A glutamine flanked by two lysines marks the site studied here on ribonuclease P protein component 1 from Acidiplasma. It lies on a strand whose backbone pairs with the third heavy-chain loop, CDR-H3, of an antibody Fv.

Target sequence: MINNDIYLQEFIGNYIEVISSSNNNNIGLHGYVVDETKNTLIIDHSGKQKVVPKAYSKFRIWISGNPYDLEGSLIIMKPEDRTKEKKKIFKKLRRND

Starting Fv: VH: QVQLQESGPGLVKPSETLSLTCTVSGGSMRGYLWSWIRQPPGKGLEWIGYIAHSGNASYNPSLKSRVTISVDTAKNQFSLNLNSVTAADTAVYYCARLNIIIDLWTGEPSASTVWGQGTPVTVSS VL: DIVMTQSPLSLPVTPGEPASMSCRSSQSLLESFGDLNLDWYLQKPGQSPQLLIYLASNRASGVSDRFSGSGSGTNFTLKISRVEAEDVGVYYCMQTETEPHTFGPGTKVDIK

Backbone model:
Amino acid sequence: MINNDIYLQEFIGNYIEVISSSNNNNIGLHGYVVDETKNTLIIDHSGKQKVVPKAYSKFRIWISGNPYDLEGSLIIMKPEDRTKEKKKIFKKLRRND
Amino acid sequence: QVQLQESGPGLVKPSETLSLTCTVSGGSMRGYLWSWIRQPPGKGLEWIGYIAHSGNASYNPSLKSRVTISVDTAKNQFSLNLNSVTAADTAVYYCARLNIIIDLWTGEPSASTVWGQGTPVTVSS
Amino acid sequence: DIVMTQSPLSLPVTPGEPASMSCRSSQSLLESFGDLNLDWYLQKPGQSPQLLIYLASNRASGVSDRFSGSGSGTNFTLKISRVEAEDVGVYYCMQTETEPHTFGPGTKVDIK
Repeated sequence: MINNDIYLQEFIGNYIEVISSSNNNNIGLHGYVVDETKNTLIIDHSGKQKVVPKAYSKFRIWISGNPYDLEGSLIIMKPEDRTKEKKKIFKKLRRND
Repeated sequence: QVQLQESGPGLVKPSETLSLTCTVSGGSMRGYLWSWIRQPPGKGLEWIGYIAHSGNASYNPSLKSRVTISVDTAKNQFSLNLNSVTAADTAVYYCARLNIIIDLWTGEPSASTVWGQGTPVTVSS
Repeated sequence: DIVMTQSPLSLPVTPGEPASMSCRSSQSLLESFGDLNLDWYLQKPGQSPQLLIYLASNRASGVSDRFSGSGSGTNFTLKISRVEAEDVGVYYCMQTETEPHTFGPGTKVDIK
């Protein structure tokens, strides 16, 4: 399991890639996170912004040069609320072992 | 309504640093890309680069060794520094929000663009 | 760098008649997820550029339906169905497929 503390990190400014999605057209989208809403990540690639749904998606994010995998279903919340949801996130991660 | 206004000196000596600031009013810088573009007298447009609120920036490789774009979120401003200027850097400098948005949730693209009025800069002794 | 060219560089027009101009890129502007990364700007005399068309064919908010864009791959066209005096200015195409983003040299539209 990649470091669970990644779910509490700031995603804005970090490089991200969609590595799995229920919509195959979204796989391989990549760039820097420029904003985050409850339901979406907004990703910049070459000055083009894409609004990417979190649901039914798996992401790879690079923090300080290290890759971590994120389950999109576990981050359907406002970014400021993730600390409040820490126990819920970690409980779901343990169940998926 | 978001408005952008360039400010800075209109005359810069050769070999010195050109410094410009763009003040963003009427909205937040978060969630957008903030660009500098220039236009030499009587000529076309040249992309300099952009910065996100996070500090991530991208630059024209032709200028990359001399250019820095920075953001000051407390002042709602972003800035351009261009080192070692020559007469070739004489231009009108524009700041702009140049956002083309592809919404994969709705399938509808949109654009969110705003330009400053431009500020002329002359590089001369 | 993707080189953008525009034709013609000067386009004298008659009010009430159609006008057309083209933009060509040295590489395809078709992004791998299906979008054409070509935008059109108008710079009226003494003004900042304004967006007319984005992603080859979408009109920006507030832009008259007299303007239309089309194209594929490396060839793009901007059309004005009926020219008005306010359409005078320089029309630039801009690619955002790769960095650095690059503009064409412009098509200067003037009343004949």

All structures and outcomes here come from computed predictions, and no affinity has been measured. Binder residues carry H: or L: for the heavy or light chain, target residues have no prefix, and numbering is sequential along each chain. Each variant is built on the current lead, initially the starting Fv.

In CDR-H3, H:Ile102 makes backbone hydrogen bonds with Gln49 and Val51 and rests against Lys50. What does H:I102Y do to predicted affinity?

Result: It lowers it sharply, and no reliable binding pose emerges. The aromatic ring may fit poorly where isoleucine lies along the lysine's hydrocarbon stem.

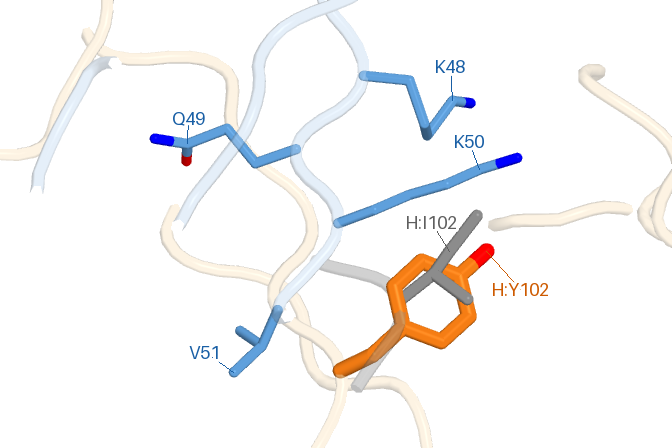
H:I102Y is overlaid on the earlier pose, with the old side chain gray, the new one orange, and target residues Lys48 to Val51 blue. Each close-up shows one of several predicted models, with close polar atoms joined by dashes; only those that persist from model to model count as bonds in the text.

Its neighbour H:Ile101 only grazes Gln49 and Val51. If H:I101K were the only difference from the current lead, would predicted binding remain the same?

Result: No, it would fall steeply, leaving the Fv's placement uncertain. Beta-branched isoleucine favors an extended backbone, so it may shape the loop for strand pairing.

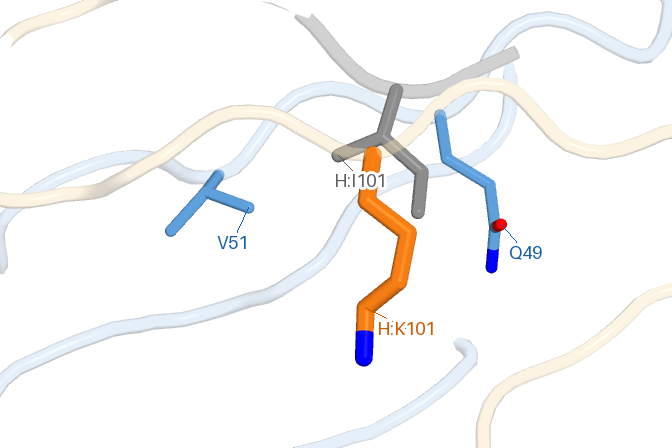
H:I101K is overlaid on the earlier pose beside Gln49 and Val51.

L:Leu55, in CDR-L2, brushes Lys48. What would you expect L:L55R to do to binding strength, if anything?

Result: Probably weaken it greatly, as no convincing complex is predicted. Repulsion between arginine and Lys48 is a plausible cause.

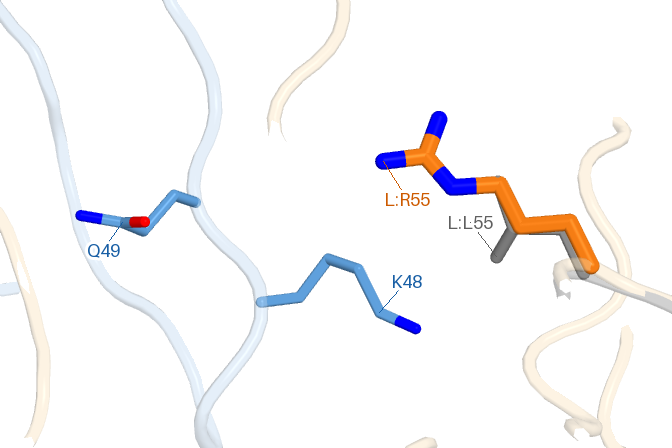
L:L55R is overlaid on the earlier pose near Lys48 and Gln49.

In CDR-H2, H:Tyr50 lies against Asp44 and Gly47, hydrogen bonding to the aspartate and the glycine's backbone. What does H:Y50L do to modelled affinity?

Result: It cuts it severely, with no dependable pose. Leucine lacks both the flat ring and the hydroxyl that appear to suit this turn of the target.

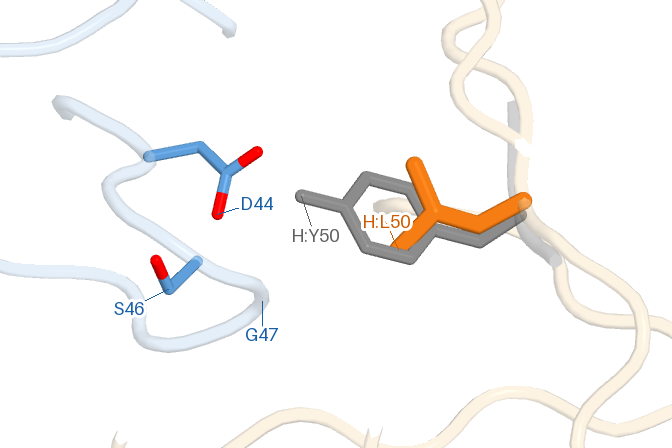
H:Y50L is overlaid on the earlier pose with Asp44, Ser46 and Gly47.

L:Phe33, in CDR-L1, covers Asn25 and Leu29. With L:F33M as the only swap, would computed binding stay the same?

Result: Yes, roughly, and the swap is not kept. Methionine touches Leu29 and Lys50, suggesting that a flexible nonpolar chain can stand in for the ring.

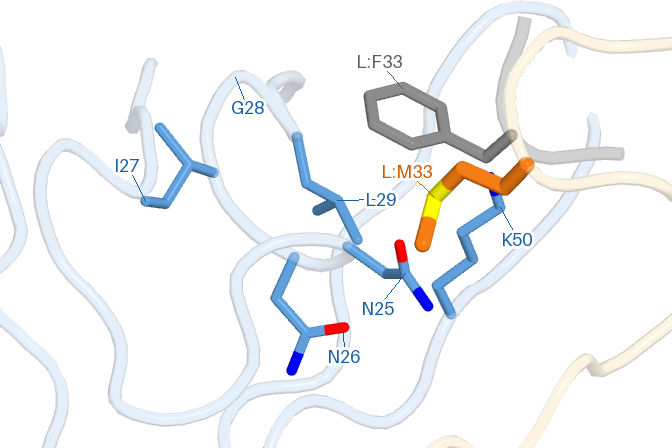
L:F33M is shown with Asn25 to Leu29 and Lys50.

H:Leu33, in CDR-H1, nestles among Asp44, Gly47 and Gln49. How would you expect H:L33Y to affect binding?

Result: Predicted binding weakens drastically, and the Fv cannot be placed with confidence. Tyrosine is probably too bulky for the space that leucine fills.

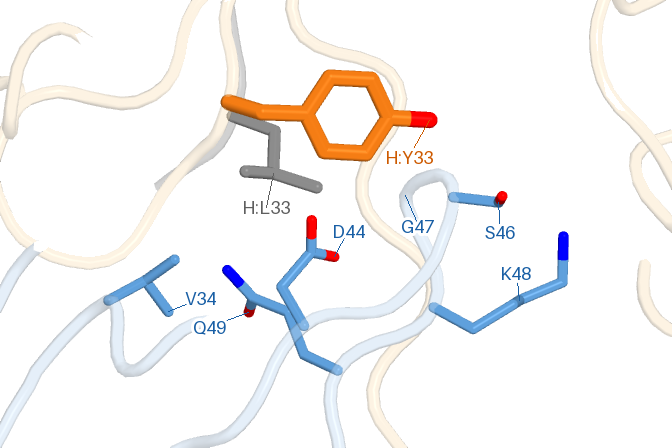
H:L33Y appears among Val34, Asp44, Gly47 and Gln49.

H:Asn56, in CDR-H2, contacts the target's Gly13 and Tyr32, while L:Phe33 meets Asn25 and Leu29. What does H:N56S + L:F33Y do to predicted affinity?

Result: It lowers it greatly, leaving no trustworthy pose. Serine may be too short, or the tyrosine hydroxyl awkward to bury, but the two effects cannot be separated.

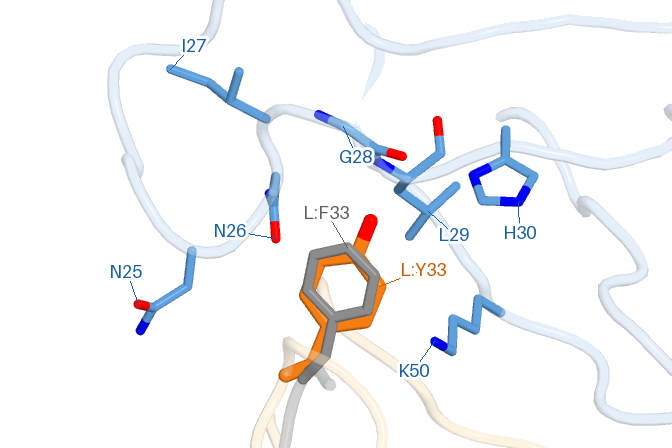
L:F33Y is shown with Asn25 to His30 and Lys50.

L:Glu97, in CDR-L3, makes only glancing contact with Ser46. If L:E97L were the sole difference, would modelled binding be unchanged?

Result: No, it would increase, and this variant becomes the current lead. L:Leu97 hydrogen bonds to Ser46 through its backbone. Its side chain cannot form such a bond, so replacing the charge may help indirectly, by letting the loop settle against the target.

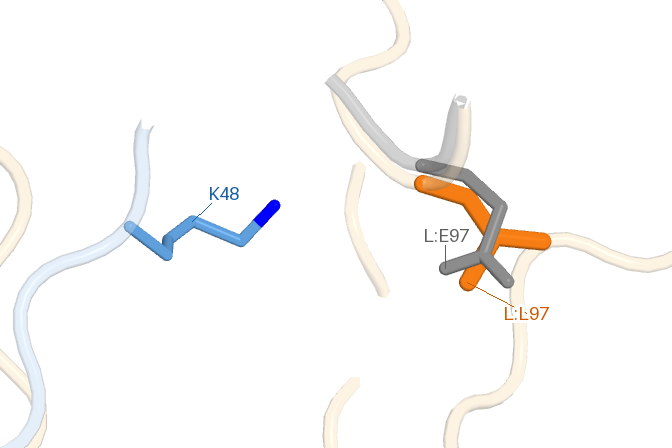
L:E97L is shown with Lys48.

H:Ile102 still pairs with Gln49 and Val51 and leans on Lys50. What effect, if any, would you expect from H:I102T?

Result: Much weaker predicted binding, with no settled pose. Threonine keeps the branching but is smaller and more polar. Together with the tyrosine result, this suggests a need for a medium-sized nonpolar side chain.

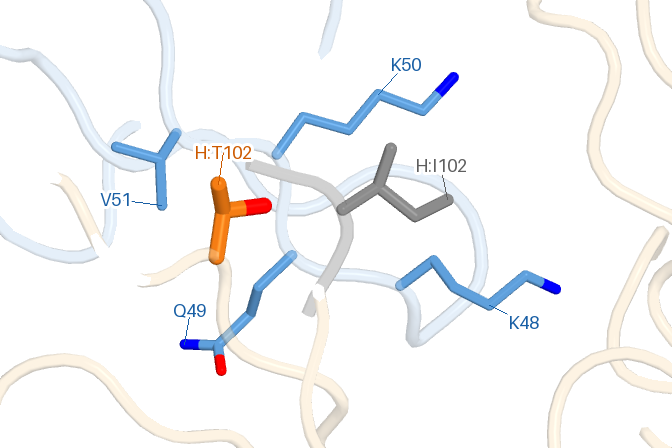
H:I102T is overlaid on the earlier pose along Lys48 to Val51.

H:Arg30, in CDR-H1, rests on Asp35 and forms a salt bridge with it. What does H:R30M do to computed affinity?

Result: It reduces it heavily, and the binding arrangement becomes uncertain. Methionine offers length without charge, so losing the attraction to Asp35 is a likely reason.

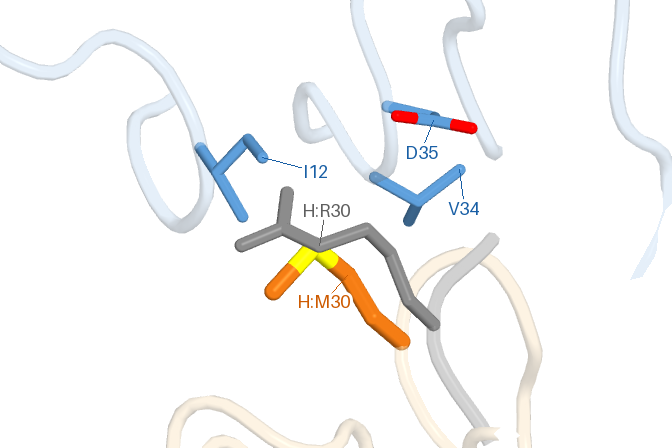
H:R30M appears with Ile12, Val34 and Asp35.

H:Tyr50 holds Asp44 and Gly47, and H:Ile100 in CDR-H3 pairs backbone to backbone with Gln49. Would predicted binding hold steady with H:Y50R + H:I100L?

Result: No, it would drop a long way, with no credible pose. Arginine could in principle pair with Asp44, yet the loss echoes the earlier removal of this tyrosine. The swap at H:Ile100 may also contribute.

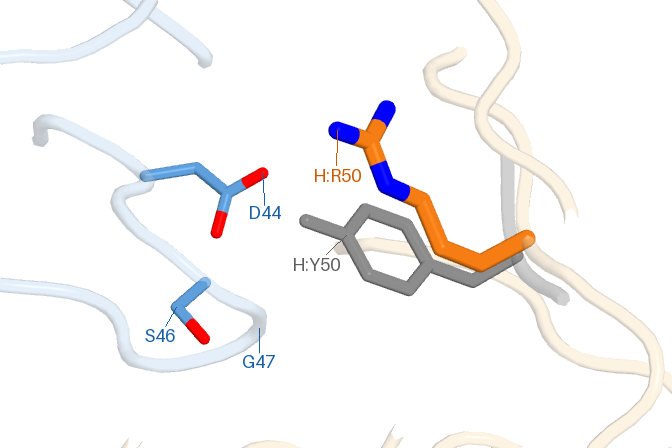
H:Y50R is overlaid on the earlier pose with Asp44, Ser46 and Gly47.

The binder's H:Tyr32, in CDR-H1, just reaches Gln49. What would you expect H:Y32K to do to binding strength?

Result: It is predicted to strengthen it, and the swap joins L:E97L in the current lead. The lysine only skims Val34 and Gln49. Elsewhere, H:Ile102 gains contact with Lys48, while H:Arg30 loses its packing against Asp35 and H:Asn99 its packing against Gln49. The loops may be readjusting, but these contacts do not clearly explain the gain.

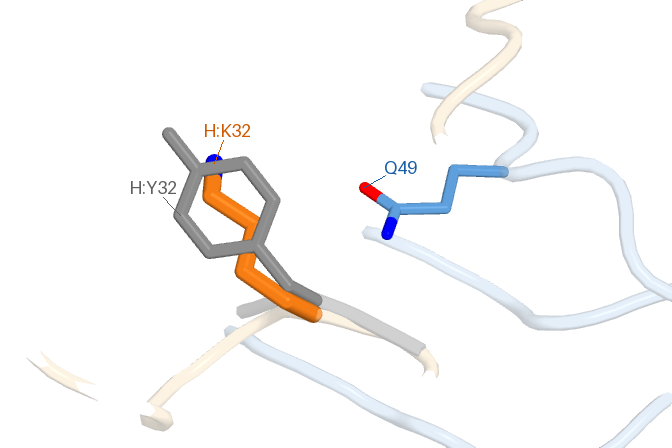
H:Y32K is shown beside Gln49.

H:Asn56 sits against the target's Gly13 and Tyr32. What does H:N56D do to modelled affinity?

Result: It lowers it sharply. Aspartate keeps Tyr32 but loses Gly13, and H:Leu104 parts from Asn26. New contacts of L:Phe33 with Gly28 and Leu29, and of L:Glu99 with Ser46, do not compensate. The spot may prefer a neutral amide that can donate a hydrogen bond, which would also fit the variant carrying the shorter serine.

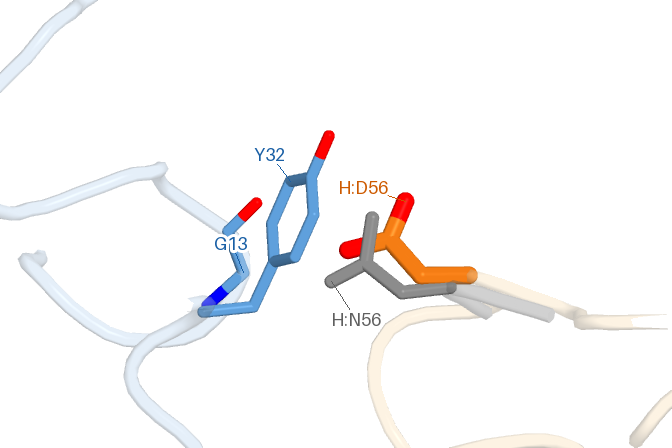
H:N56D appears with the target's Gly13 and Tyr32.

H:Asp103, in CDR-H3, lies against Val51. If H:D103S were the only change, would predicted binding remain the same?

Result: Yes, about the same, so the current lead stands. Serine scarcely reaches Val51, while L:Phe33 gains contact with Leu29. The aspartate's charge seems to add little beside a nonpolar valine.

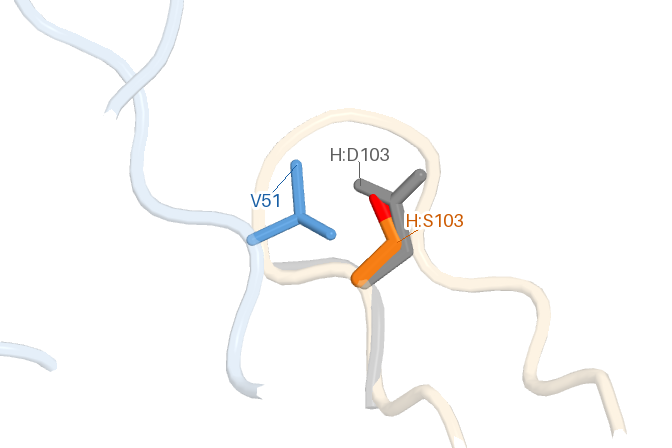
H:D103S is shown beside Val51.

H:His53, in CDR-H2, has no lasting target contact, while H:Asn99, in CDR-H3, hydrogen bonds to Gln49. How would you expect binding to respond to H:H53L + H:N99S?

Result: Computed binding strengthens, and both swaps enter the current lead. H:Leu53 likewise makes no steady contact, and H:Ser99 only grazes Gln49. However, H:Asn56 gains a hydrogen bond to the Gly13 backbone, and L:Phe33 settles against Gly28 and Leu29. The benefit looks indirect and cannot be assigned to either swap alone.

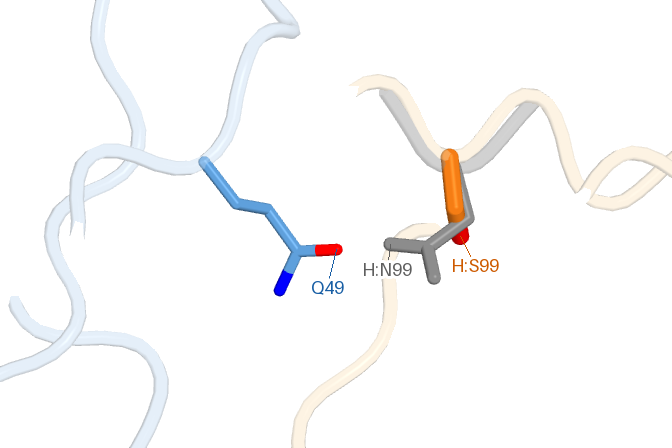
H:N99S is shown beside Gln49.

H:Ile101 remains in light contact with Gln49 and Val51. What does H:I101P do to predicted affinity?

Result: It lowers it greatly, and the Fv shifts. Proline just brushes Gln49. H:Gly31 loses its hydrogen bond to Gln49, and H:Leu33 leaves Val34 and Gly47. It joins H:Tyr50 on the target's Tyr32, while H:Arg30 forms a salt bridge with Glu10. Proline restricts the backbone and, like lysine, probably supports the extended loop less well than isoleucine.

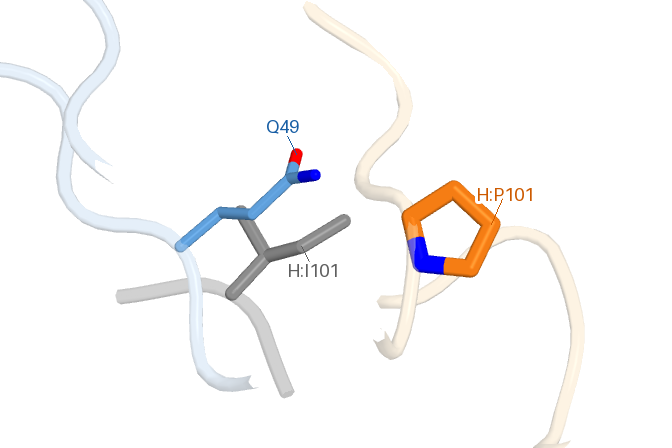
H:I101P appears near Gln49, with the old binder overlaid on the new pose.

H:Ser99 skims Gln49, while L:Asn37, in CDR-L1, lies against Lys48 and hydrogen bonds to it. Would modelled binding stay the same with H:S99R + L:N37I?

Result: No, it would fall steeply. The pose moves, and neither new residue keeps steady target contact. The bonds from H:Gly31 to Gln49 and H:Asn56 to Gly13 disappear, as does H:Ile100's packing against Lys48. Arginine may crowd the interface and isoleucine removes a polar partner for Lys48, so either could be responsible.

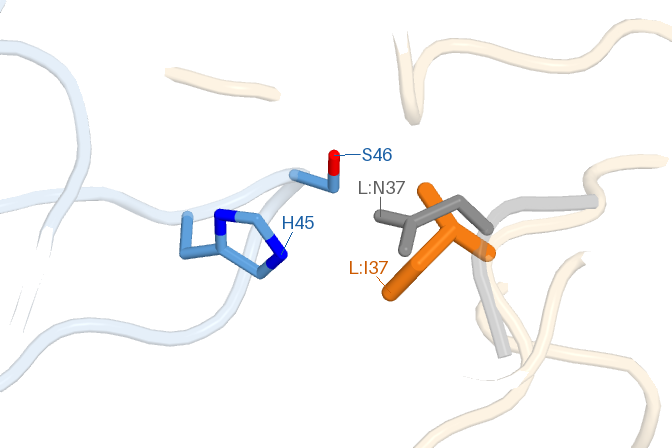
L:N37I appears with His45 and Ser46, with the old binder overlaid on the new pose.

The best design overall carries L:E97L + H:Y32K + H:H53L + H:N99S. It is predicted to bind far better than the starting Fv, with a confidently modelled interface.

Final Fv: VH: QVQLQESGPGLVKPSETLSLTCTVSGGSMRGKLWSWIRQPPGKGLEWIGYIALSGNASYNPSLKSRVTISVDTAKNQFSLNLNSVTAADTAVYYCARLSIIIDLWTGEPSASTVWGQGTPVTVSS VL: DIVMTQSPLSLPVTPGEPASMSCRSSQSLLESFGDLNLDWYLQKPGQSPQLLIYLASNRASGVSDRFSGSGSGTNFTLKISRVEAEDVGVYYCMQTLTEPHTFGPGTKVDIK

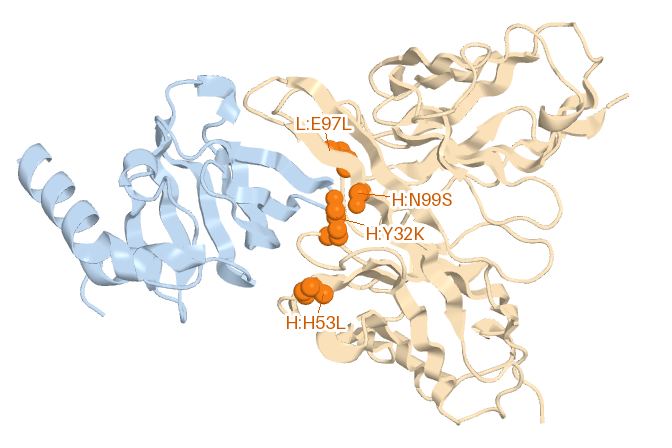
The final complex shows the target in pale blue, the binder in pale orange, and side chains that differ from the start as orange spheres.

The predictions favor a binder that pairs with the target strand at Gln49 and Val51 through the backbones of H:Ile100, H:Ile102 and H:Leu104. Isoleucine is preferred at H:101 and H:102, with H:Leu104 and H:Trp105 adding nonpolar contact at Leu29 and Pro53. Around Asp44 and Gly47, they favor compact H:Leu33 and the ring and hydroxyl of H:Tyr50. They also favor a neutral amide at H:56 and arginine at H:30, although its salt bridge is not among the final contacts.

On the light chain, L:Asn37 and L:Thr96 give Lys48 polar partners, L:Glu31 balances Lys50, and CDR-L3 hydrogen bonds to Ser46, with leucine preferred to glutamate at L:97. Methionine at L:33 and serine at H:103 are tolerated, and the gains come mostly from swaps at positions with little direct contact. The predictions argue against aromatic bulk at H:33 or H:102, a small polar residue at H:102, lysine or proline at H:101, negative charge at H:56, and positive charge at L:55 beside Lys48.